Variants of a nanobody against an Enterobacteriaceae prophage protein

The target is a prophage protein from Enterobacteriaceae, or possibly one domain of it, with the sequence: MIVPVDAERDEQGYWTHPALSGSGCESAADFHDWLSSQGLQCFVMCMCDEAPELFSVRSGGEEPDARDWMPEPPDDDGWFLGSVHDTRYGPACYWLRHIRTG

The site combines partly hydrophobic strands with acidic residues on a neighboring helix and loop. The binder is a 125-residue nanobody, numbered sequentially along its chain, which starts as: EVQLVESGGGLVQPGGSLRLSCAASGFTFRNYIMSWVRQAPGKGLEWIGRISRGGNTIYNPSLKSLVTISRDNSKNTLYLQMNSLRAEDTATYYCAKNGPDYATSDNPLLSIDYWGQGTTVTVSS

Predicted structure:
């Protein structure tokens, strides 16, 4: 059972949960299969939507990283951080939660 | 179940203004990005824009000057304010909910997992 881990984000603000780093996922399909195999659901948040002020500060000269982004989870219970990573749309984070039965 | 119910459509004169509402239920509204989409008679779907849970908006560039999207998370309600309406703005307007992994698609319509029934706006003298 995958559990929350305190994120030690790097100098650019990026981090991946050890269970996800060790999973061997290389594609979106691998990730969806992995989520299913672990009984997890995912909620994706992008820095450009969640903290647009941070994204716009560096858009003129350099691509923004996630160093100043403090993402907040969805309001429902049970979400824990799965990753903060760079994408072609800027920084994004994955929130993970165990799928509840009943 | 997810339900999205639009209201506020009707007949409006050219140059007029109209505010559409969308009442949402069956999901935790405040967590999700919400969108407005329209379809003019005989035309395809045209994405209008989206609003993040914190109120940040992104608009279709061709419509940016005509519309304002807002939300009231305490009332589970999404709004579309339209100004300076023209006959070409005649369409059915749909409230739409983005899914939790909306960021995985370049096409904003593909990020939508639930649609309302729509409300019709007619701009005519």
């Amino acid at each position: 059972m995958i559990v929350p881990v305190d994120a030690e984000r790097d100098e650019q603000g990026y981090w991946t949960h050890p269970a996800l780093s060790g999973s061997g996922c290389e594609s979106a399909a691998d990730f969806h299969d992995w989520l299913s195999s672990q009984g997890l659901q995912c909620f994706v948040m992008c820095m450009c939507d969640e903290a647009p002020e941070l994204f716009s500060v560096r858009s003129g000269g350099e691509e923004p990283d996630a160093r100043d982004w403090m993402p907040e989870p969805p309001d429902d219970d049970g979400w824990f951080l799965g990753s903060v990573h760079d994408t072609r749309y800027g920084p994004a984070c994955y929130w993970l939660r165990h799928i509840r039965t009943g | 179940e997810v339900q999205l119910v639009e209201s506020g459509g009707g007949l409006v004169q050219p140059g007029g203004s109209l505010r559409l509402s969308c009442a949402a239920s069956g999901f935790t509204f405040r967590n999700y990005i919400m969108s407005w989409v329209r379809q003019a008679p005989g035309k395809g779907l045209e994405w209008i824009g989206r609003i993040s849970r914190g109120g940040n908006t992104i608009y279709n560039p061709s419509l940016k000057s005509l519309v304002t999207i807002s939300r009231d998370n305490s009332k589970n309600t999404l709004y579309l304010q339209m100004n300076s309406l023209r006959a070409e703005d005649t369409a059915t307007y749909y409230c739409a909910k983005n899914g939790p992994d909306y960021a995985t698609s370049d096409n904003p319509l593909l990020s939508i997992d639930y649609w309302g029934q729509g409300t019709t706006v007619t701009v005519s003298s």

All structures, and all verdicts on whether a swap strengthens, weakens or maintains binding, are computed rather than measured. Each round modifies the best design so far, called the incumbent. At the start, CDR1 meets target F43 and the loop bearing D75 and D76, CDR2 gathers around target D49 and E50, and CDR3 runs along the target strand from F43 to C46 and reaches target R88 and Y89.

Round 1 makes the swap R30K in CDR1, where the arginine lies against target D75 and forms a salt bridge with it. The variant scores below the starting design, which is kept. No reliable pose emerges, but since lysine retains the charge, arginine's reach or broader hydrogen-bonding group probably matters.

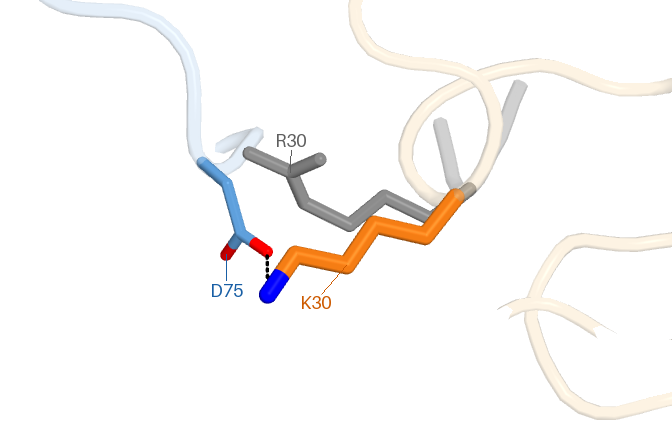
R30K beside target D75, with the old side chain in gray, the new one in orange and the target in blue. Only one of the repeated predictions is pictured each time, with dashes for its possible hydrogen bonds; the discussion ignores those that don't recur across predictions.

Round 2 tests T104Q in CDR3, at a threonine with no stable target contact. The modelled interface improves greatly, and the variant becomes the incumbent. Q104 rests against target C46 and Y89 and hydrogen-bonds to target T87, so the longer side chain appears to span a gap that threonine cannot.

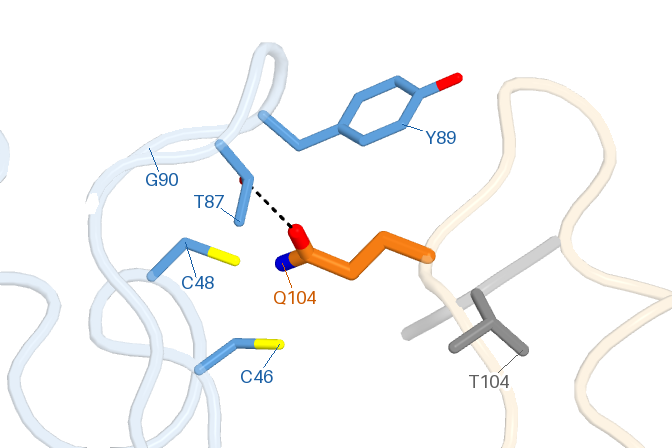
T104Q with target C46, T87 and Y89.

In round 3, Q104S replaces that glutamine, with its contacts to target C46, T87 and Y89. The calculation strongly disfavors the swap, and Q104 stays. Serine touches only target Y89, and binder N56 loses a hydrogen bond to the backbone of target D49. Like threonine, serine is probably too short.

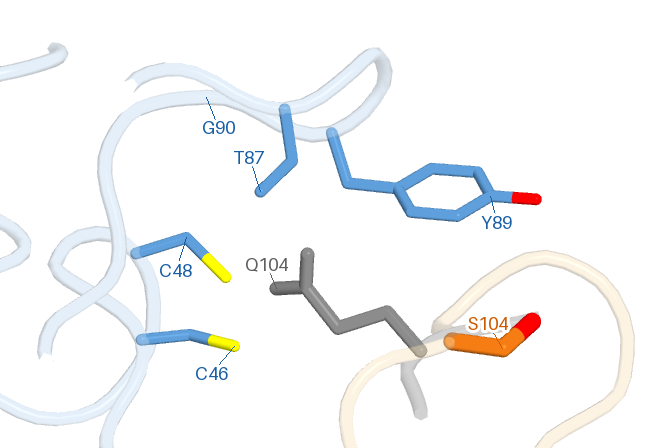
Q104S with target C46, T87 and Y89.

Round 4 pairs Y32N in CDR1 with I58H in CDR2. The tyrosine leans on target F43, while the isoleucine only grazes target C48 and D49. The pair is predicted to bind much worse and is dropped. The variant cannot be placed with confidence; lost aromatic packing is a plausible cause, though the two effects are not separated.

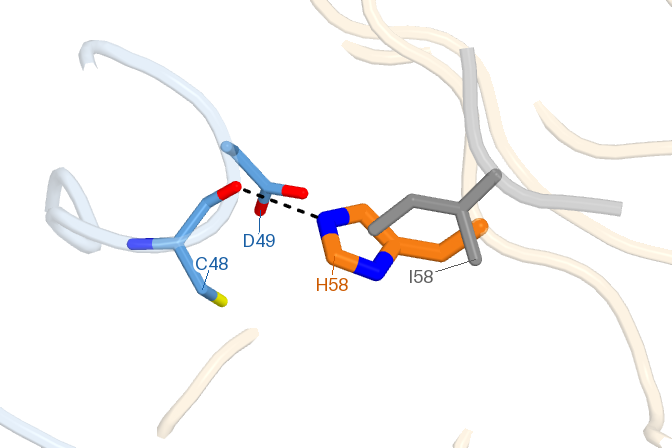
I58H beside target C48 and D49.

Round 5 introduces L110E in CDR3, where the leucine has no lasting contact with the target. The variant scores about level with the incumbent, which is retained. Glutamate also finds no partner, suggesting that this position lies outside the interface.

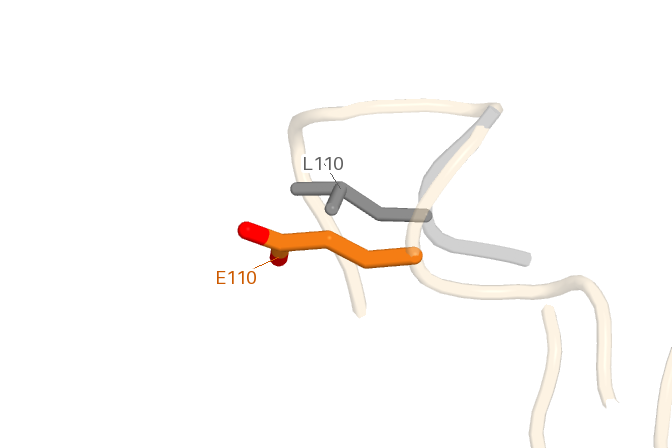
L110E, with no target residue close enough to be drawn.

Round 6 changes the tyrosine against target F43 on its own, through Y32I. This scores far below the incumbent and is set aside. The model gives no dependable pose, but a branched aliphatic side chain presumably cannot reproduce the packing of a flat ring.

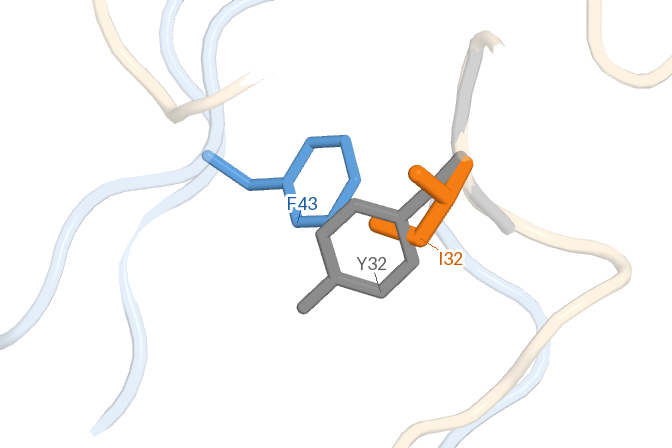
Y32I near target F43, with the variant overlaid on the earlier design's pose.

Round 7 combines R30H with P100Y. R30 forms the salt bridge to target D75, while P100 in CDR3 sits against target F43 and shares a backbone hydrogen bond with target V44. The modelled interface deteriorates sharply, and neither swap is kept. The pose is uncertain, but histidine is short and mostly uncharged, and tyrosine may crowd the backbone pairing, so either could be responsible.

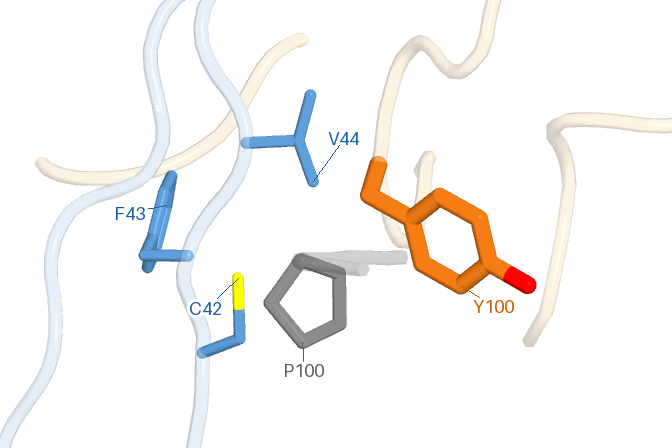
P100Y near target C42, F43 and V44, overlaid on the earlier design's pose.

Round 8 applies I33Q and R50K to two binder residues that meet target D49, the isoleucine through packing and the arginine through a salt bridge. Predicted binding is much worse, so the incumbent stands. No trustworthy pose is found. The swaps may remove nonpolar cover from the salt bridge and alter its geometry, but their shares are unknown.

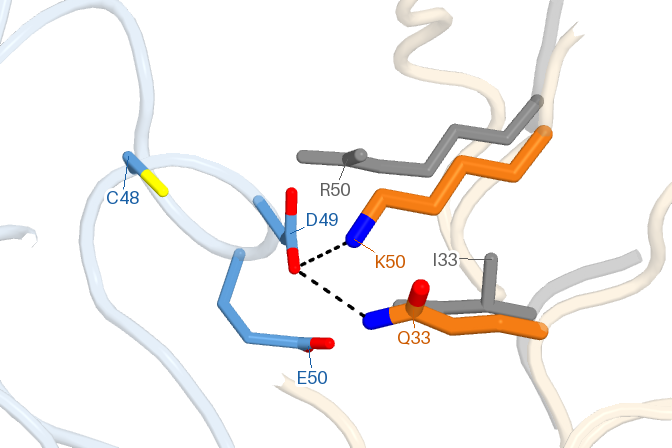
I33Q and R50K with target C48, D49 and E50.

Round 9 returns to the tyrosine on target F43 with Y32M. The swap is disfavored by the calculation, and Y32 remains. Methionine still lies against target F43, and its flexibility may explain why it costs less than isoleucine while falling short of an aromatic ring.

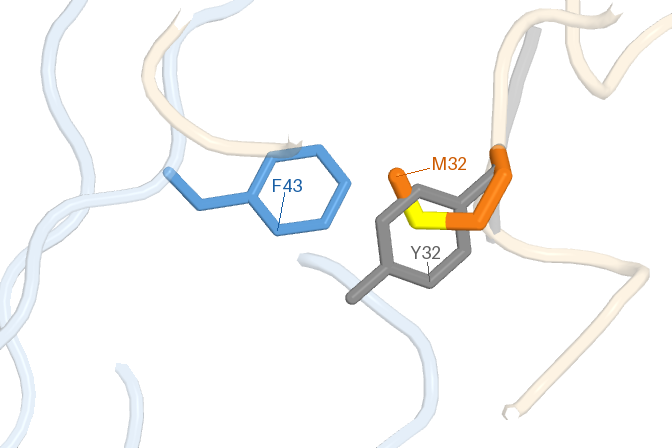
Y32M beside target F43.

Round 10 makes Q104M and S105L in CDR3. The glutamine contacts target C46, T87 and Y89, and the serine just brushes target Y89. The variant scores far below the incumbent and is discarded. Its placement is unresolved, leaving both the loss of a polar tip at 104 and added bulk at 105 as possible causes.

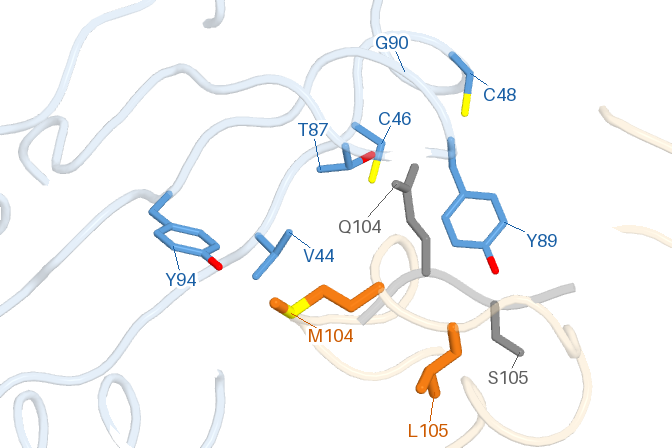
Q104M and S105L near target C46, T87 and Y89, overlaid on the earlier design's pose.

Round 11 joins D101Q and S111A, also in CDR3. The aspartate touches target C42, whereas the serine has no consistent target contact. The calculation favors the pair, and both swaps enter the incumbent. Q101 reaches target V44 as well as C42, A111 stays out of contact, and binder N56 loses its hydrogen bond to the backbone of target D49. A longer, neutral residue at 101 may suit this nonpolar patch on an acidic target, although S111A could also contribute.

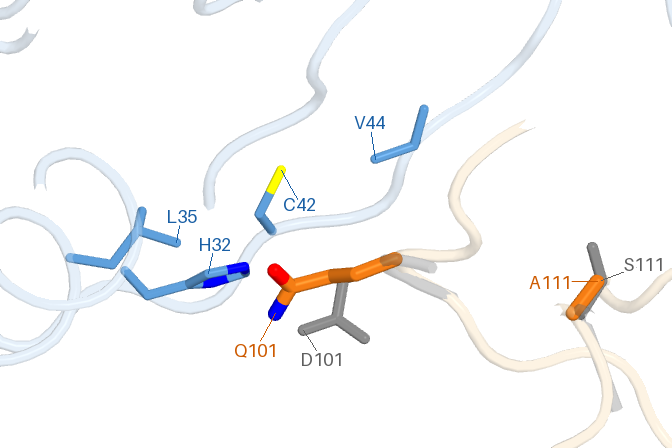
D101Q and S111A with target H32, L35, C42 and V44.

Round 12 tests Q104F at the glutamine, which in this incumbent touches target C46 and Y89 without a steady bond to target T87. The variant is predicted to bind worse and is not kept. Phenylalanine nevertheless contacts target V44, C46, T87, Y89 and A92, so the contacts do not explain the result. The position may prefer a slender, polar side chain to a rigid ring.

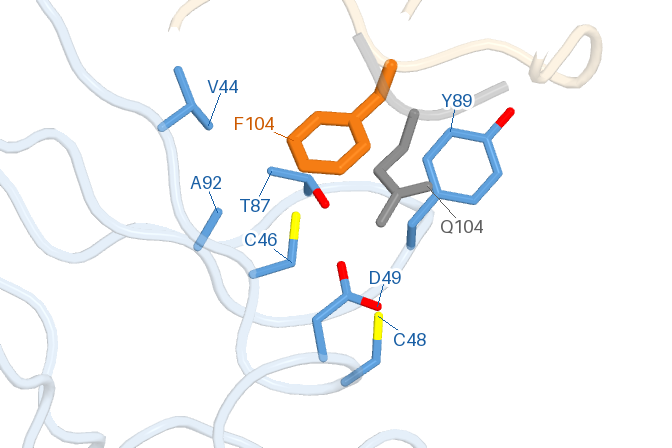
Q104F among target V44, C46, T87, Y89 and A92.

In round 13, Q101L replaces the glutamine lying against target C42 and V44. Predicted binding is essentially unchanged, and the incumbent keeps Q101. Leucine touches only target C42, while binder T28 gains a contact with target D76, so small losses and gains may cancel.

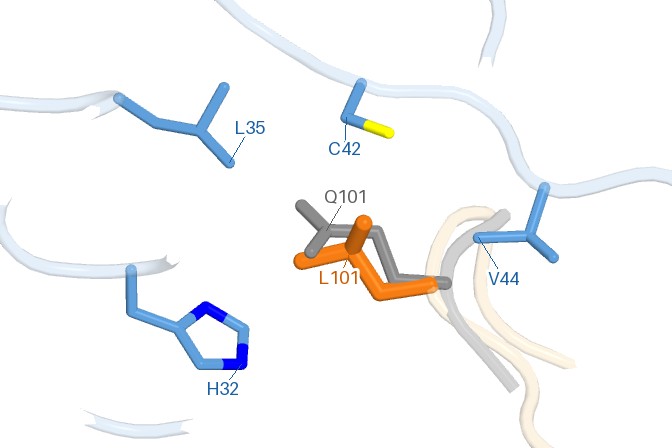
Q101L with target H32, L35, C42 and V44.

Round 14 repeats Q101L, at the glutamine on target C42 and V44, and adds A103P at an alanine without a stable target contact. The modelled interface improves, and both swaps are carried forward. L101 again touches target C42, P103 makes no steady contact, and the backbone of binder D106 gains a hydrogen bond to target Y89. Because Q101L alone is neutral, the gain points to proline, at least alongside leucine, perhaps through stiffening of CDR3.

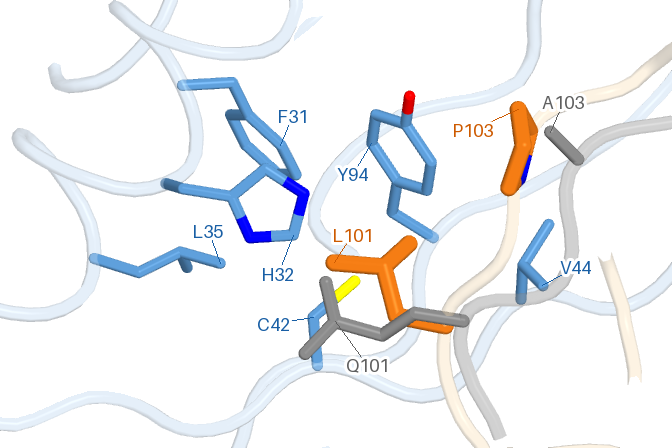
Q101L and A103P with target F31, H32, L35, C42, V44 and Y94.

Round 15 introduces A111E at a CDR3 alanine that does not engage the target. The variant scores far below the incumbent, and A111 is retained. Glutamate makes no stable target contact either, but the backbone bond from binder D106 to target Y89 disappears. A large, charged residue may distort the loop where serine and alanine fit.

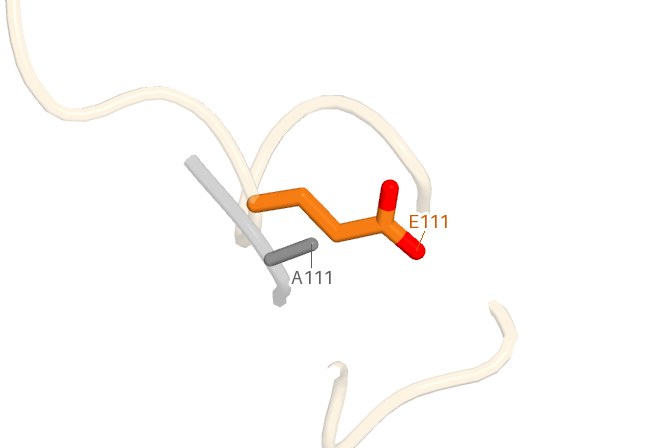
A111E, with no target residue near enough to be drawn.

Round 16 combines P100F and S105D. The proline meets target F43 and pairs with the backbone of target V44, while the serine lightly touches target Y89. The combination is strongly disfavored by the calculation and is dropped. No pose is well supported. As in round 7, a large ring at 100 may obstruct the strand, though a new negative charge near an acidic target could also hurt.

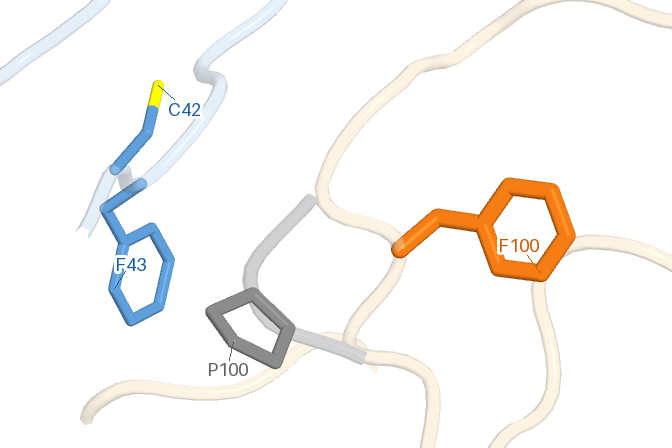
P100F near target C42 and F43, overlaid on the earlier design's pose.

Round 17 makes N31D in CDR1 and R53M in CDR2. The asparagine contacts target F43, P74 and D75, with hydrogen bonds to target D76 and the D75 backbone. The arginine lies along target M45 and E50, forms a salt bridge with the latter, and bonds to the backbone of target E72 and P73. The modelled interface deteriorates severely, leaving the incumbent in place. The variant has no reliable pose, but adding a negative charge and removing a positive one both seem ill suited to this acidic surface.

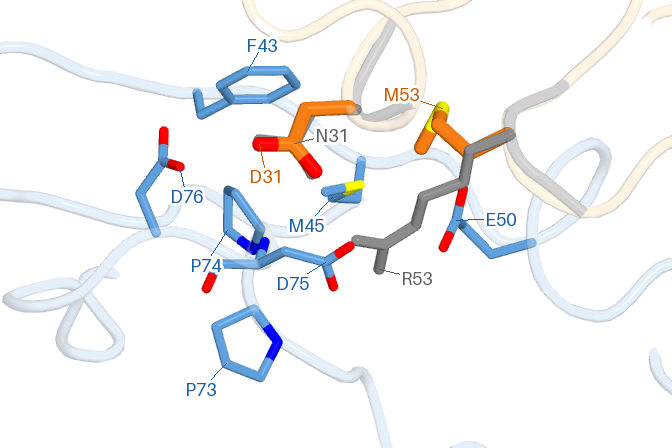
N31D and R53M near target F43, M45, E50, D75 and D76, overlaid on the earlier design's pose.

Round 18 pairs I58H with Y102F. The isoleucine skims target D49, and the CDR3 tyrosine, initially bonded to target C46 and D49, has no steady contact in this incumbent. The pair scores below the incumbent and is set aside. H58 hydrogen-bonds to target D49 and the backbone of target C48, and F102 grazes target H32. These added contacts do not account for the decline, which cannot be assigned to either swap.

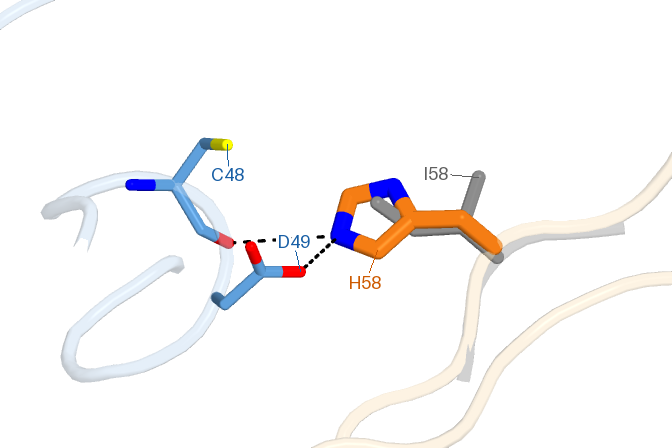
I58H with target C48 and D49.

Round 19 tests G99A at a CDR3 glycine with no persistent target contact. The variant is predicted to bind better and becomes the incumbent. Alanine also stays out of contact, while binder N31 loses its hydrogen bond to target D76 and binder D106 its salt bridge to target R88. These changes do not explain the gain; alanine may restrict the backbone just ahead of binder P100.

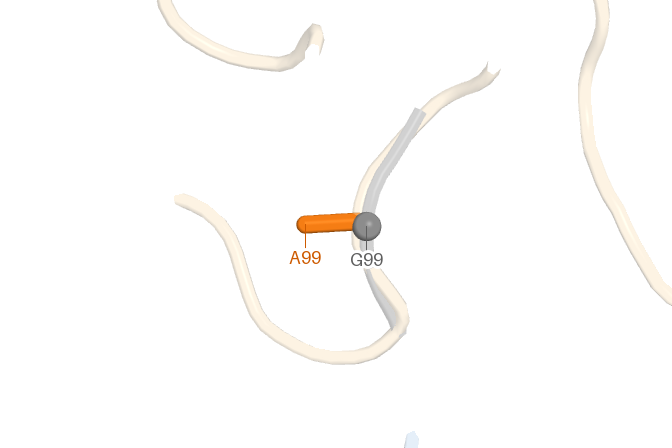
G99A, with no target residue close enough to be drawn.

The best design overall carries G99A, D101L, A103P, T104Q and S111A, and scores far above the start with a confidently predicted interface. Its sequence is: EVQLVESGGGLVQPGGSLRLSCAASGFTFRNYIMSWVRQAPGKGLEWIGRISRGGNTIYNPSLKSLVTISRDNSKNTLYLQMNSLRAEDTATYYCAKNAPLYPQSDNPLLAIDYWGQGTTVTVSS

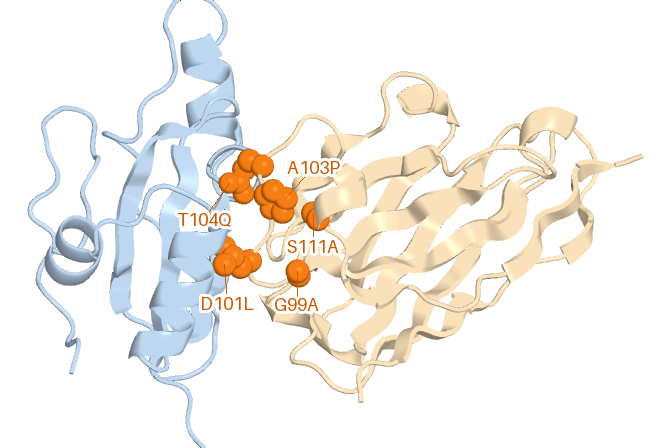
The whole final complex, with the target in pale blue, the binder in pale orange and side chains that differ from the start as orange spheres.

The predictions favor a binder that meets this target's acidic residues with arginines and neutral hydrogen-bonding groups. Binder R30, R50 and R53 pair with target D75, D49 and E50 respectively, supported by binder N31, S52 and N56 and by packing from binder I33. Target F43 is best served by aromatic Y32 and compact P100 on the binder. Binder position 101 suits an uncharged residue, with leucine finally lying among target F31, H32, C42, V44 and Y94. The clearest single gain comes from glutamine at 104, which reaches target C46 and Y89, while binder D106 also hydrogen-bonds to that tyrosine. Behind these contacts, small or rigid residues at binder positions 99, 103 and 111 are favored, probably because they shape CDR3.

The predictions disfavor lysine at binder position 30, nonaromatic residues at 32, short side chains or phenylalanine at 104, and glutamate at 111. Large rings at 100 and replacement of the CDR2 arginines also look best avoided, although that evidence comes only from paired swaps.